# Editing a minibinder against an SCP2 domain-containing protein

The target is an SCP2 domain-containing protein from Bacillariaceae.

Target sequence: MGPSAEDIVTAMHRAIKETPSLRSRFNAVVEFCLFDGSDVTKGKIDISKNKKGTSGKADLIASCDLSLFHKLLNKKITPQQAFMQGKLKIKGNMGLAMKLTLVLNATRKALQNENKVQRSKL

Starting binder sequence: SVQERARRLQYQLAEVIEEIREYAGIMTPSEREELNDLIRRLFDVLENFDDYDEEQVEELEELLEAFRRLRDRVRRRA

The predicted pose of the binder on its target:
């Protein structure tokens, strides 16, 4: 069992702070819709250079099962492969889908850092 | 602008791909391979994500038309 959908969305917000280049390289507002059975967790995350906020429309909406997202985080499947298999649904800017690995890698690192920080402070 | 047209086309491309996938249950193997080939070509065009030029926009337009023709062929049997 990997991290919960809420843990992932929280880690995505931390990833922006912990990977300074993410805003300049991705430069967009993205929404992830993560399905765990009938439950859905939506995380809209502002990764734009201009810090546009999340009140507006996302540039890219990426939807998939939580189990698939764990495989993406663990590099067991690429976003391109997941899309080709129909397991990752994309709405919006298709070019940004090619950059999703940037967000995934930063999120994975943020999850790893959270574990280390939590242990050291306890 | 060229960048605004490219962005609009990318939204339209995402939409038409999902429309076709709604008919996956009735698609022939040949039609499924055509869809996959078009998606691979799309990714090749999108490999550069800094700035788009007129040639790339023309390629996106050609792809959008090809996806729409595939959608229409599959839809006629629905």
């Amino acid at each position: 069992m990997g991290p919960s959908a809420e843990d992932i969305v929280t880690a995505m917000h931390r990833a922006i702070k912990e990977t300074p280049s993410l805003r300049s390289r991705f430069n967009a507002v993205v929404e992830f819709c993560l399905f765990d059975g009938s439950d859905v967790t939506k995380g809209k995350i502002d990764i734009s250079k201009n810090k546009k906020g999340t009140s507006g429309k996302a540039d890219l909406i990426a939807s998939c099962d939580l189990s698939l997202f764990h495989k993406l985080l663990n590099k067991k499947i690429t976003p391109q492969q997941a899309f080709m298999q129909g397991k990752l649904k994309i709405k919006g800017n298709m070019g940004l889908a090619m950059k999703l690995t940037l967000v995934l890698n930063a999120t994975r690192k943020a999850l790893q850092n959270e574990n280390k920080v939590q242990r050291s402070k306890l | 602008s060229v960048q605004e047209r490219a962005r609009r086309l990318q939204y339209q491309l995402a939409e038409v791909i999902e429309e076709i996938r709604e008919y996956a249950g009735i698609m022939t193997p040949s039609e499924r391979e055509e869809l996959n080939d078009l998606i691979r070509r799309l990714f090749d065009v999108l490999e550069n994500f800094d700035d788009y030029d007129e040639e790339q926009v023309e390629e996106l337009e050609e792809l959008l038309e090809a996806f729409r023709r595939l959608r229409d062929r599959v839809r006629r049997r629905a």

All structures and changes in binding described here are a model's predictions for each variant, not measurements.

## Round 1: N36D and F49E

The binder receives N36D in helix 2 and F49E in a loop, and the pair outperforms the starting design in silico. Asp36 rests against the target's Met84, just as Asn36 does. The clearer change is in the loop, where Phe49 has no lasting partner on the target but Glu49 lies against the target's Lys99.

An acidic side chain plausibly suits this positively charged neighbour, although neither edit is tested alone, so neither can take the credit. Both are carried forward in the template, the best design so far, on which the next edit is made.

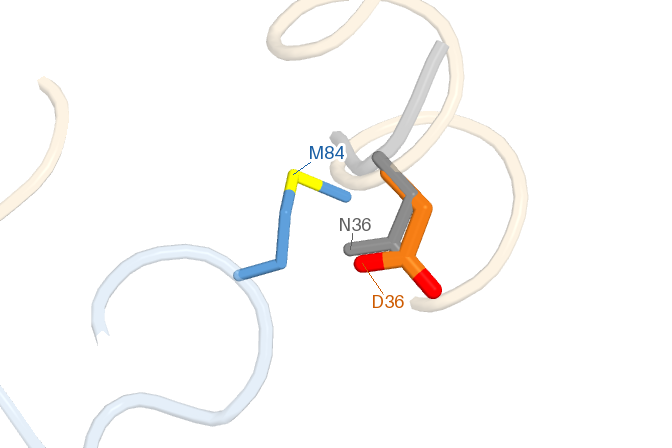
N36D beside the target's Met84, with the old side chain in gray, the new one in orange and target residues in blue. Here and below, any dashes link polar atoms that lie close in one sampled model; the text counts only contacts that most of the models share.

## Round 2: R7K

With R7K in helix 1, the design ranks about level with the template. The binder's Arg7 only grazes the target's Asp59 and Asn93, and Lys7 grazes Asn93 alone. Exchanging one long, positive side chain for another seems to matter little at the rim of the interface. The template keeps Arg7.

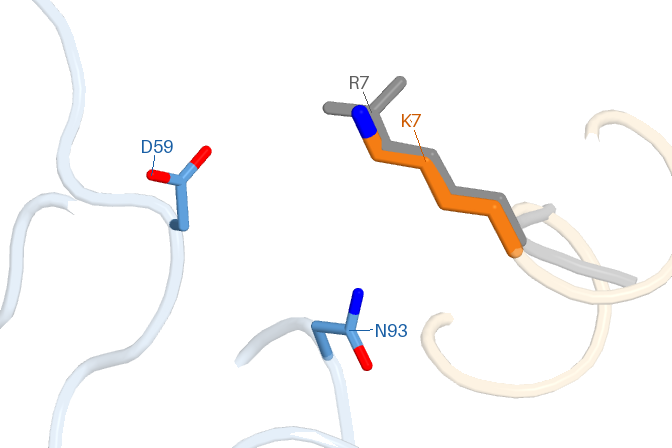
R7K near the target's Asp59 and Asn93.

## Round 3: R7K and E18D

Combining R7K with E18D, also in helix 1, gives a variant that ranks lower. Lys7 now has no stable contact, while Asp18 lies against the target's Lys89 as Glu18 does. The binder's Gln10 and Leu42 even gain contacts with the target's Met94.

Since R7K alone is neutral, E18D is the likelier cause. Aspartate keeps the charge but is one carbon shorter, which may place it less well beside the lysine, though the contacts do not show this. Neither edit is kept.

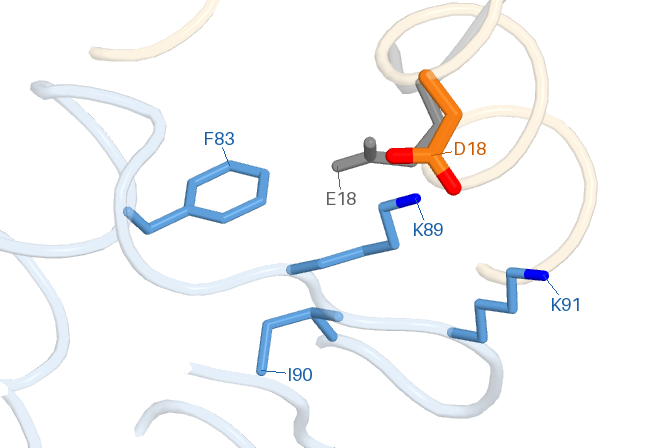
E18D with the target's Phe83, Lys89, Ile90 and Lys91.

## Round 4: R21I and L46V

R21I in helix 1 and L46V in helix 2 together underperform the template by a wide margin in silico. In the template, Arg21 hydrogen-bonds to the backbone of the target's Phe83 and Met84, and Leu46 sits against the target's Met94. The variant cannot be placed reliably on the target, so its contacts are unknown.

An isoleucine side chain cannot form hydrogen bonds, and valine has less reach than leucine. Either loss could contribute, and both edits are dropped.

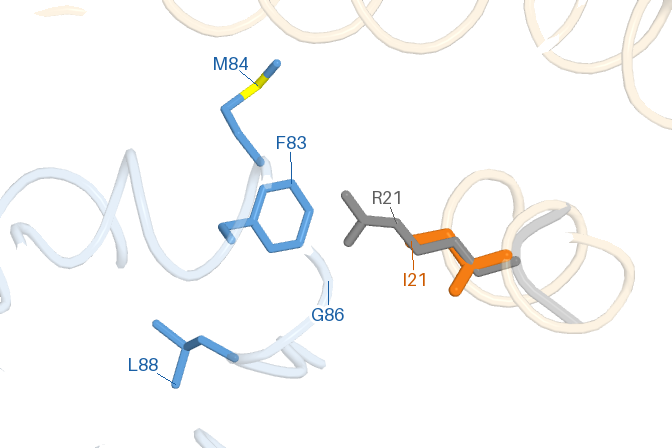
R21I, with the variant laid onto the template's pose, near the target's Phe83, Met84, Gly86 and Leu88.

## Round 5: Y11Q

The helix 1 edit Y11Q ranks lower than the template. The binder's Tyr11 does two jobs on the target's loops: it hydrogen-bonds to the backbone of Asp59 and lies across Gly92 and Asn93. Gln11 retains only the Gly92 contact. Glycine leaves the backbone exposed, and a flat ring probably covers that surface better than a flexible amide can. Tyr11 stays.

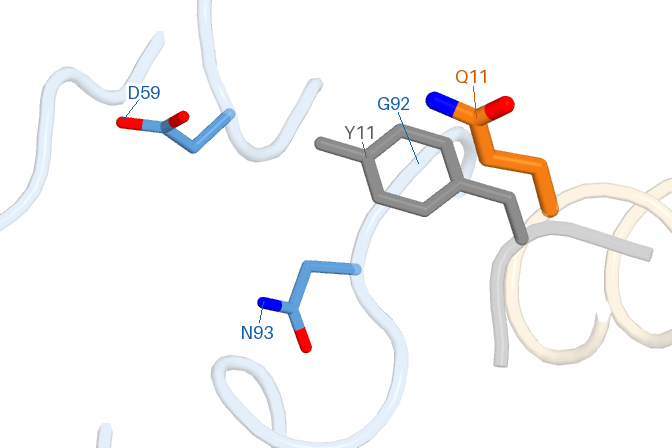
Y11Q beside the target's Asp59, Gly92 and Asn93.

## Round 6: E47W

Placing E47W in helix 2 makes the design rank far lower. Neither Glu47 nor Trp47 holds a consistent contact with the target, but the binder's Phe43, one helical turn away, loses its contact with the target's Met84. The bulky ring may disturb how the helix sits, although the contacts hardly explain so large a drop. The edit is discarded.

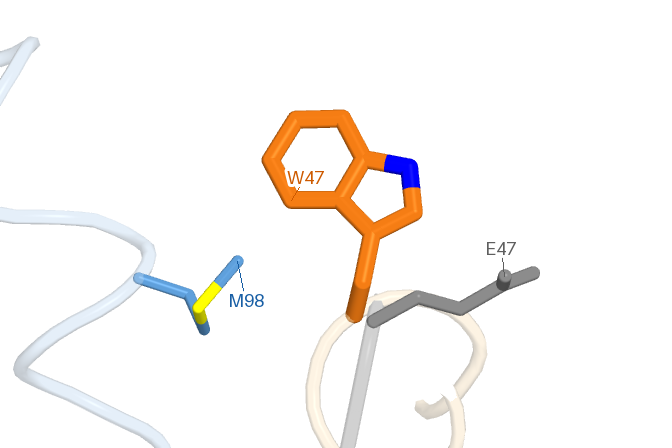
E47W near the target's Met98.

## Round 7: A14N

A14N, in helix 1, underperforms in silico. The binder's small Ala14 fits against the target's Met94. Asn14 keeps that contact, reaches the target's Lys91 and hydrogen-bonds to the backbone of Ile90 and Gly92, but the binder's Glu18 loses its hold on the target's Lys89.

More contacts need not make a better design. The larger side chain may nudge the helix away from the target's strand, and burying an amide costs it its bonds to water. Ala14 remains.

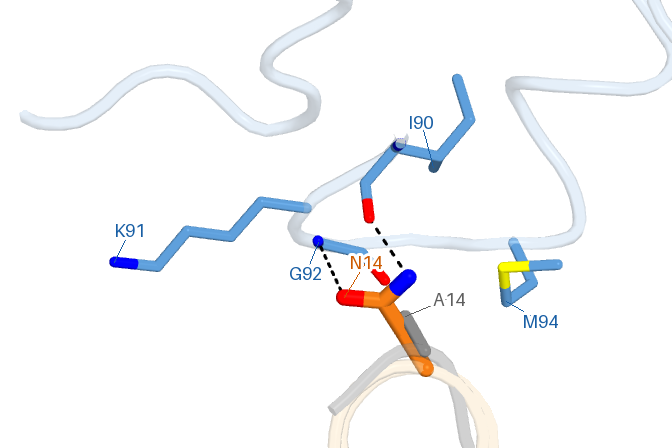
A14N among the target's Ile90, Lys91, Gly92 and Met94.

## Round 8: L42M

With L42M in helix 2, the variant ranks higher. The binder's Leu42 only brushes the target's Met94, whereas Met42 settles against it. Methionine is unbranched, flexible and longer in reach, so it probably closes a small gap while keeping the surface hydrophobic. L42M joins N36D and F49E in the template.

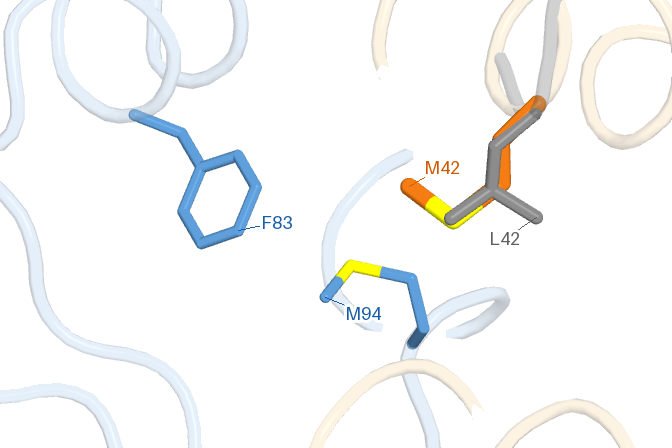
L42M with the target's Phe83 and Met94.

## Round 9: R21E

The charge reversal R21E underperforms heavily in silico. No trustworthy arrangement of the complex emerges for this variant. Arginine can donate hydrogen bonds to backbone carbonyl oxygens, which is presumably how the binder's Arg21 holds the target's Phe83 and Met84. A charged glutamate cannot donate, and would tend to be repelled by those oxygens. The template is unchanged.

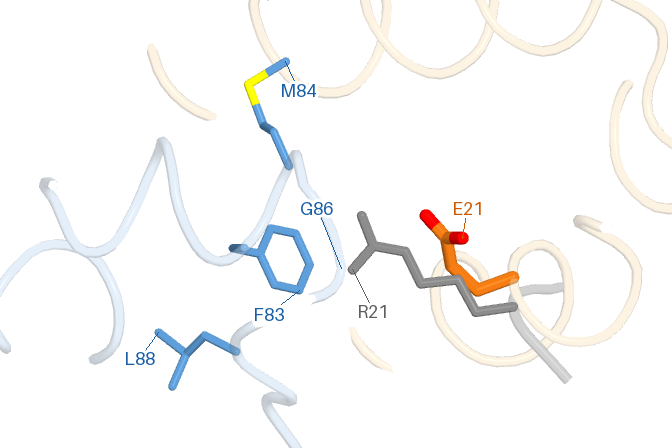
R21E near the target's Phe83, Met84, Gly86 and Leu88.

## Round 10: D50S

The loop edit D50S leaves the ranking essentially unchanged. The binder's Asp50 forms a salt bridge with the target's Lys99, while Ser50 has no regular contact. Salt bridges exposed to water often contribute little, and the neighbouring Glu49 may supply enough negative charge by itself. With nothing gained, the template keeps Asp50.

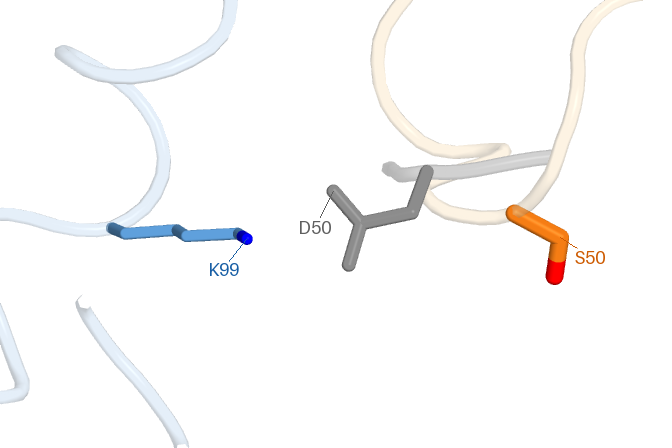
D50S beside the target's Lys99.

## Round 11: L46N

L46N, in helix 2, outperforms the template in silico. The binder's Leu46 presses on the target's Met94, while Asn46 only skims Met94, Gly95 and Met98. The added contacts appear on the binder's other helix, where Gln10 now nestles against the target's Met94 and Gly95.

One reading is that a slightly smaller side chain at position 46 lets helix 1 seat more closely, so the benefit of an edit may lie away from the edited residue. L46N is carried forward.

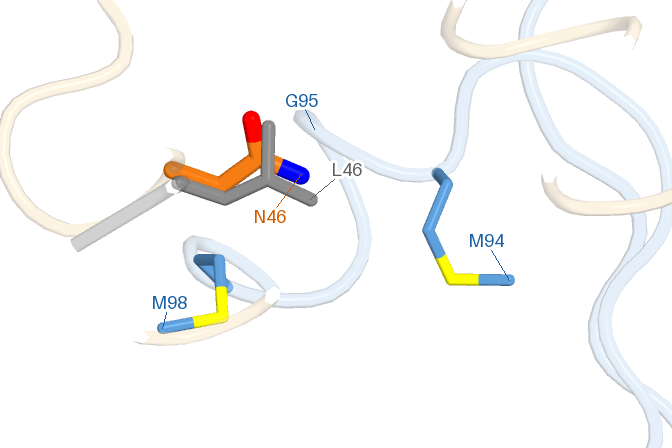
L46N with the target's Met94, Gly95 and Met98.

## Round 12: R21F

Against the updated template, R21F ranks lower. The binder's Phe21 still lies on the target's Phe83 and also meets Gly86, but arginine's hydrogen bonds to the backbone of Phe83 and Met84 are gone. The binder's Glu18 also loses contact with the target's Lys89. An aromatic ring appears to replace the packing of arginine without replacing its polar grip, and the edit is not kept.

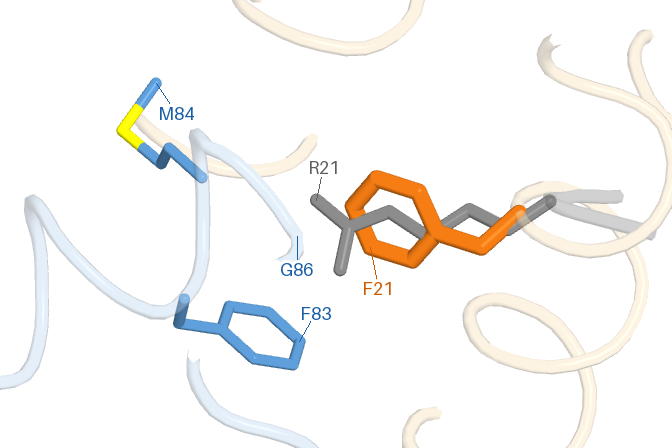
R21F beside the target's Phe83, Met84 and Gly86.

## Round 13: R21M

At the same position, R21M ranks far lower than the template. The model finds no dependable placement for this binder, so Met21 has no contacts to interpret. Methionine resembles the long, flexible stem of arginine but lacks its flat, charged tip. This suggests that the tip, with its bonds to the target's Phe83 and Met84, is what counts. Arg21 is retained.

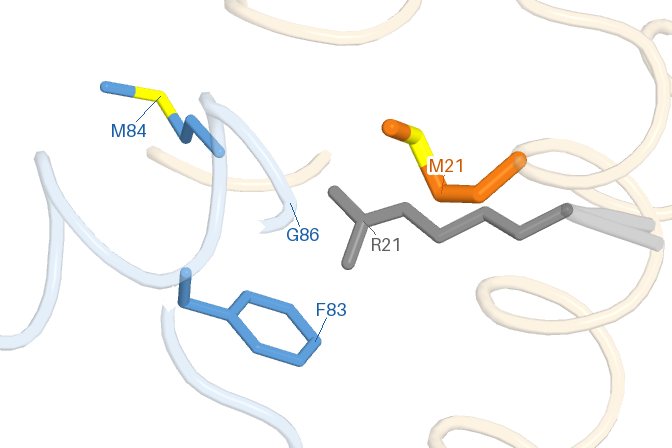
R21M near the target's Phe83, Met84 and Gly86.

## Round 14: A14S and R21F

A variant carrying both A14S and R21F underperforms in silico. Ser14 trades alanine's contact with the target's Met94 for one with Lys91 and a hydrogen bond to the backbone of Gly92. Phe21 touches the target's Phe83, Met84 and Gly86, again without hydrogen bonds, and the binder's Glu18 gains a salt bridge to the target's Lys91.

R21F already ranks lower alone, so the effect of serine is uncertain, beyond its failure to make up the loss. Both edits are set aside.

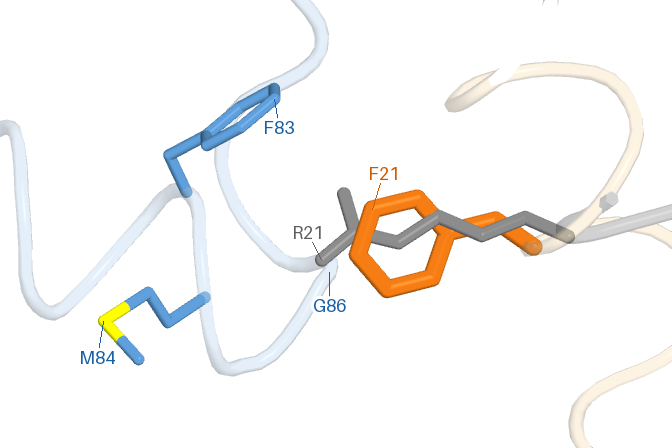
R21F, in the variant that also carries A14S, with the target's Phe83, Met84 and Gly86.

## Round 15: A14L and E47Y

When A14L in helix 1 is paired with E47Y in helix 2, the design ranks far lower. Where Ala14 meets only the target's Met94, Leu14 also meets Phe83, Ile90, Lys91 and Gly92. Glu47 scarcely reaches the target's Met98, whereas Tyr47 lies on Met94, Gly95 and Met98.

Other binder residues rearrange their contacts. Phe43 gains the target's Met94, and the salt bridge to the target's Lys99 passes from Asp50 to Glu49. Gln10 no longer rests on the target's Gly95, nor Arg21 on its Phe83. The added bulk may wedge the helices out of position, but the blame cannot be divided between the edits. Neither is kept.

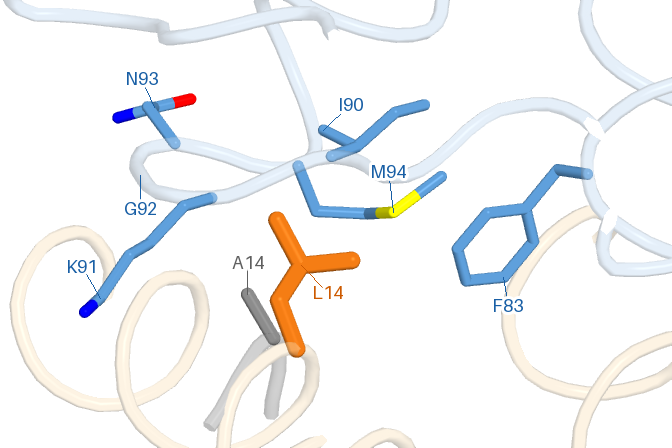
A14L among the target's Phe83, Ile90, Lys91, Gly92, Asn93 and Met94.

## Round 16: E19Q

E19Q, in helix 1, ranks on a par with the template. Neither Glu19 nor Gln19 engages the target in a sustained way, which probably explains why removing the charge makes so little difference. The template keeps Glu19.

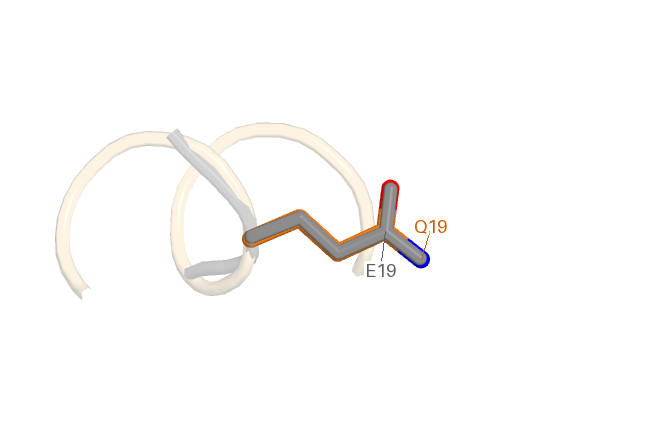
E19Q, with no target residue close enough to be drawn.

## The final design: N36D, L42M, L46N and F49E

The best design overall is the template established in round 11. It ranks far higher than the starting binder, and its interface is predicted with confidence.

Final binder sequence: SVQERARRLQYQLAEVIEEIREYAGIMTPSEREELDDLIRRMFDVNENEDDYDEEQVEELEELLEAFRRLRDRVRRRA

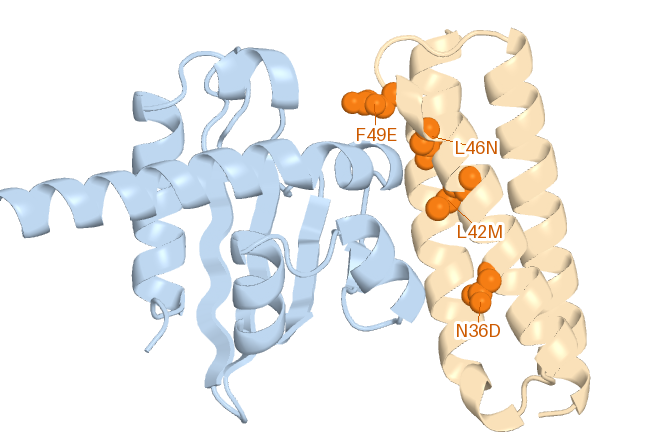
The whole final complex, with the target in pale blue, the binder in pale orange and the side chains changed by N36D, L42M, L46N and F49E as orange spheres.

## What this target wants from a binder

The predictions favor a binder that covers the target's hydrophobic Phe83, Met84, Met94 and Met98. The binder's Ile17, Ile39 and Phe43 gather around the target's Phe83, with Phe43 also reaching Gln80, Met84 and Met98, while the binder's Asp36 and Arg40 flank Met84. The target's Met94 is best served by a small alanine at binder position 14 and a flexible methionine at 42, with asparagine preferred to leucine at 46.

Around this patch, the predictions favor hydrogen bonds to the target's backbone: from Arg21 to Phe83 and Met84, from Tyr11 to Asp59, and from Gln10 to Gly95. Arginine at 21 has the strongest support, since every replacement tried ranks lower. Acidic binder residues appear to suit the target's lysines, with glutamate at 18 beside Lys89 and an acidic loop at 49 and 50 beside Lys99, although Asp50 itself is dispensable. Binder positions 7 and 19 tolerate the conservative edits tried.

For predicted binding, the changes to avoid are replacing Arg21, giving up the ring of Tyr11, adding bulk at 14 or 47, and probably shortening Glu18. Extra contacts at one position are a poor bargain when they appear to unseat the rest of the interface.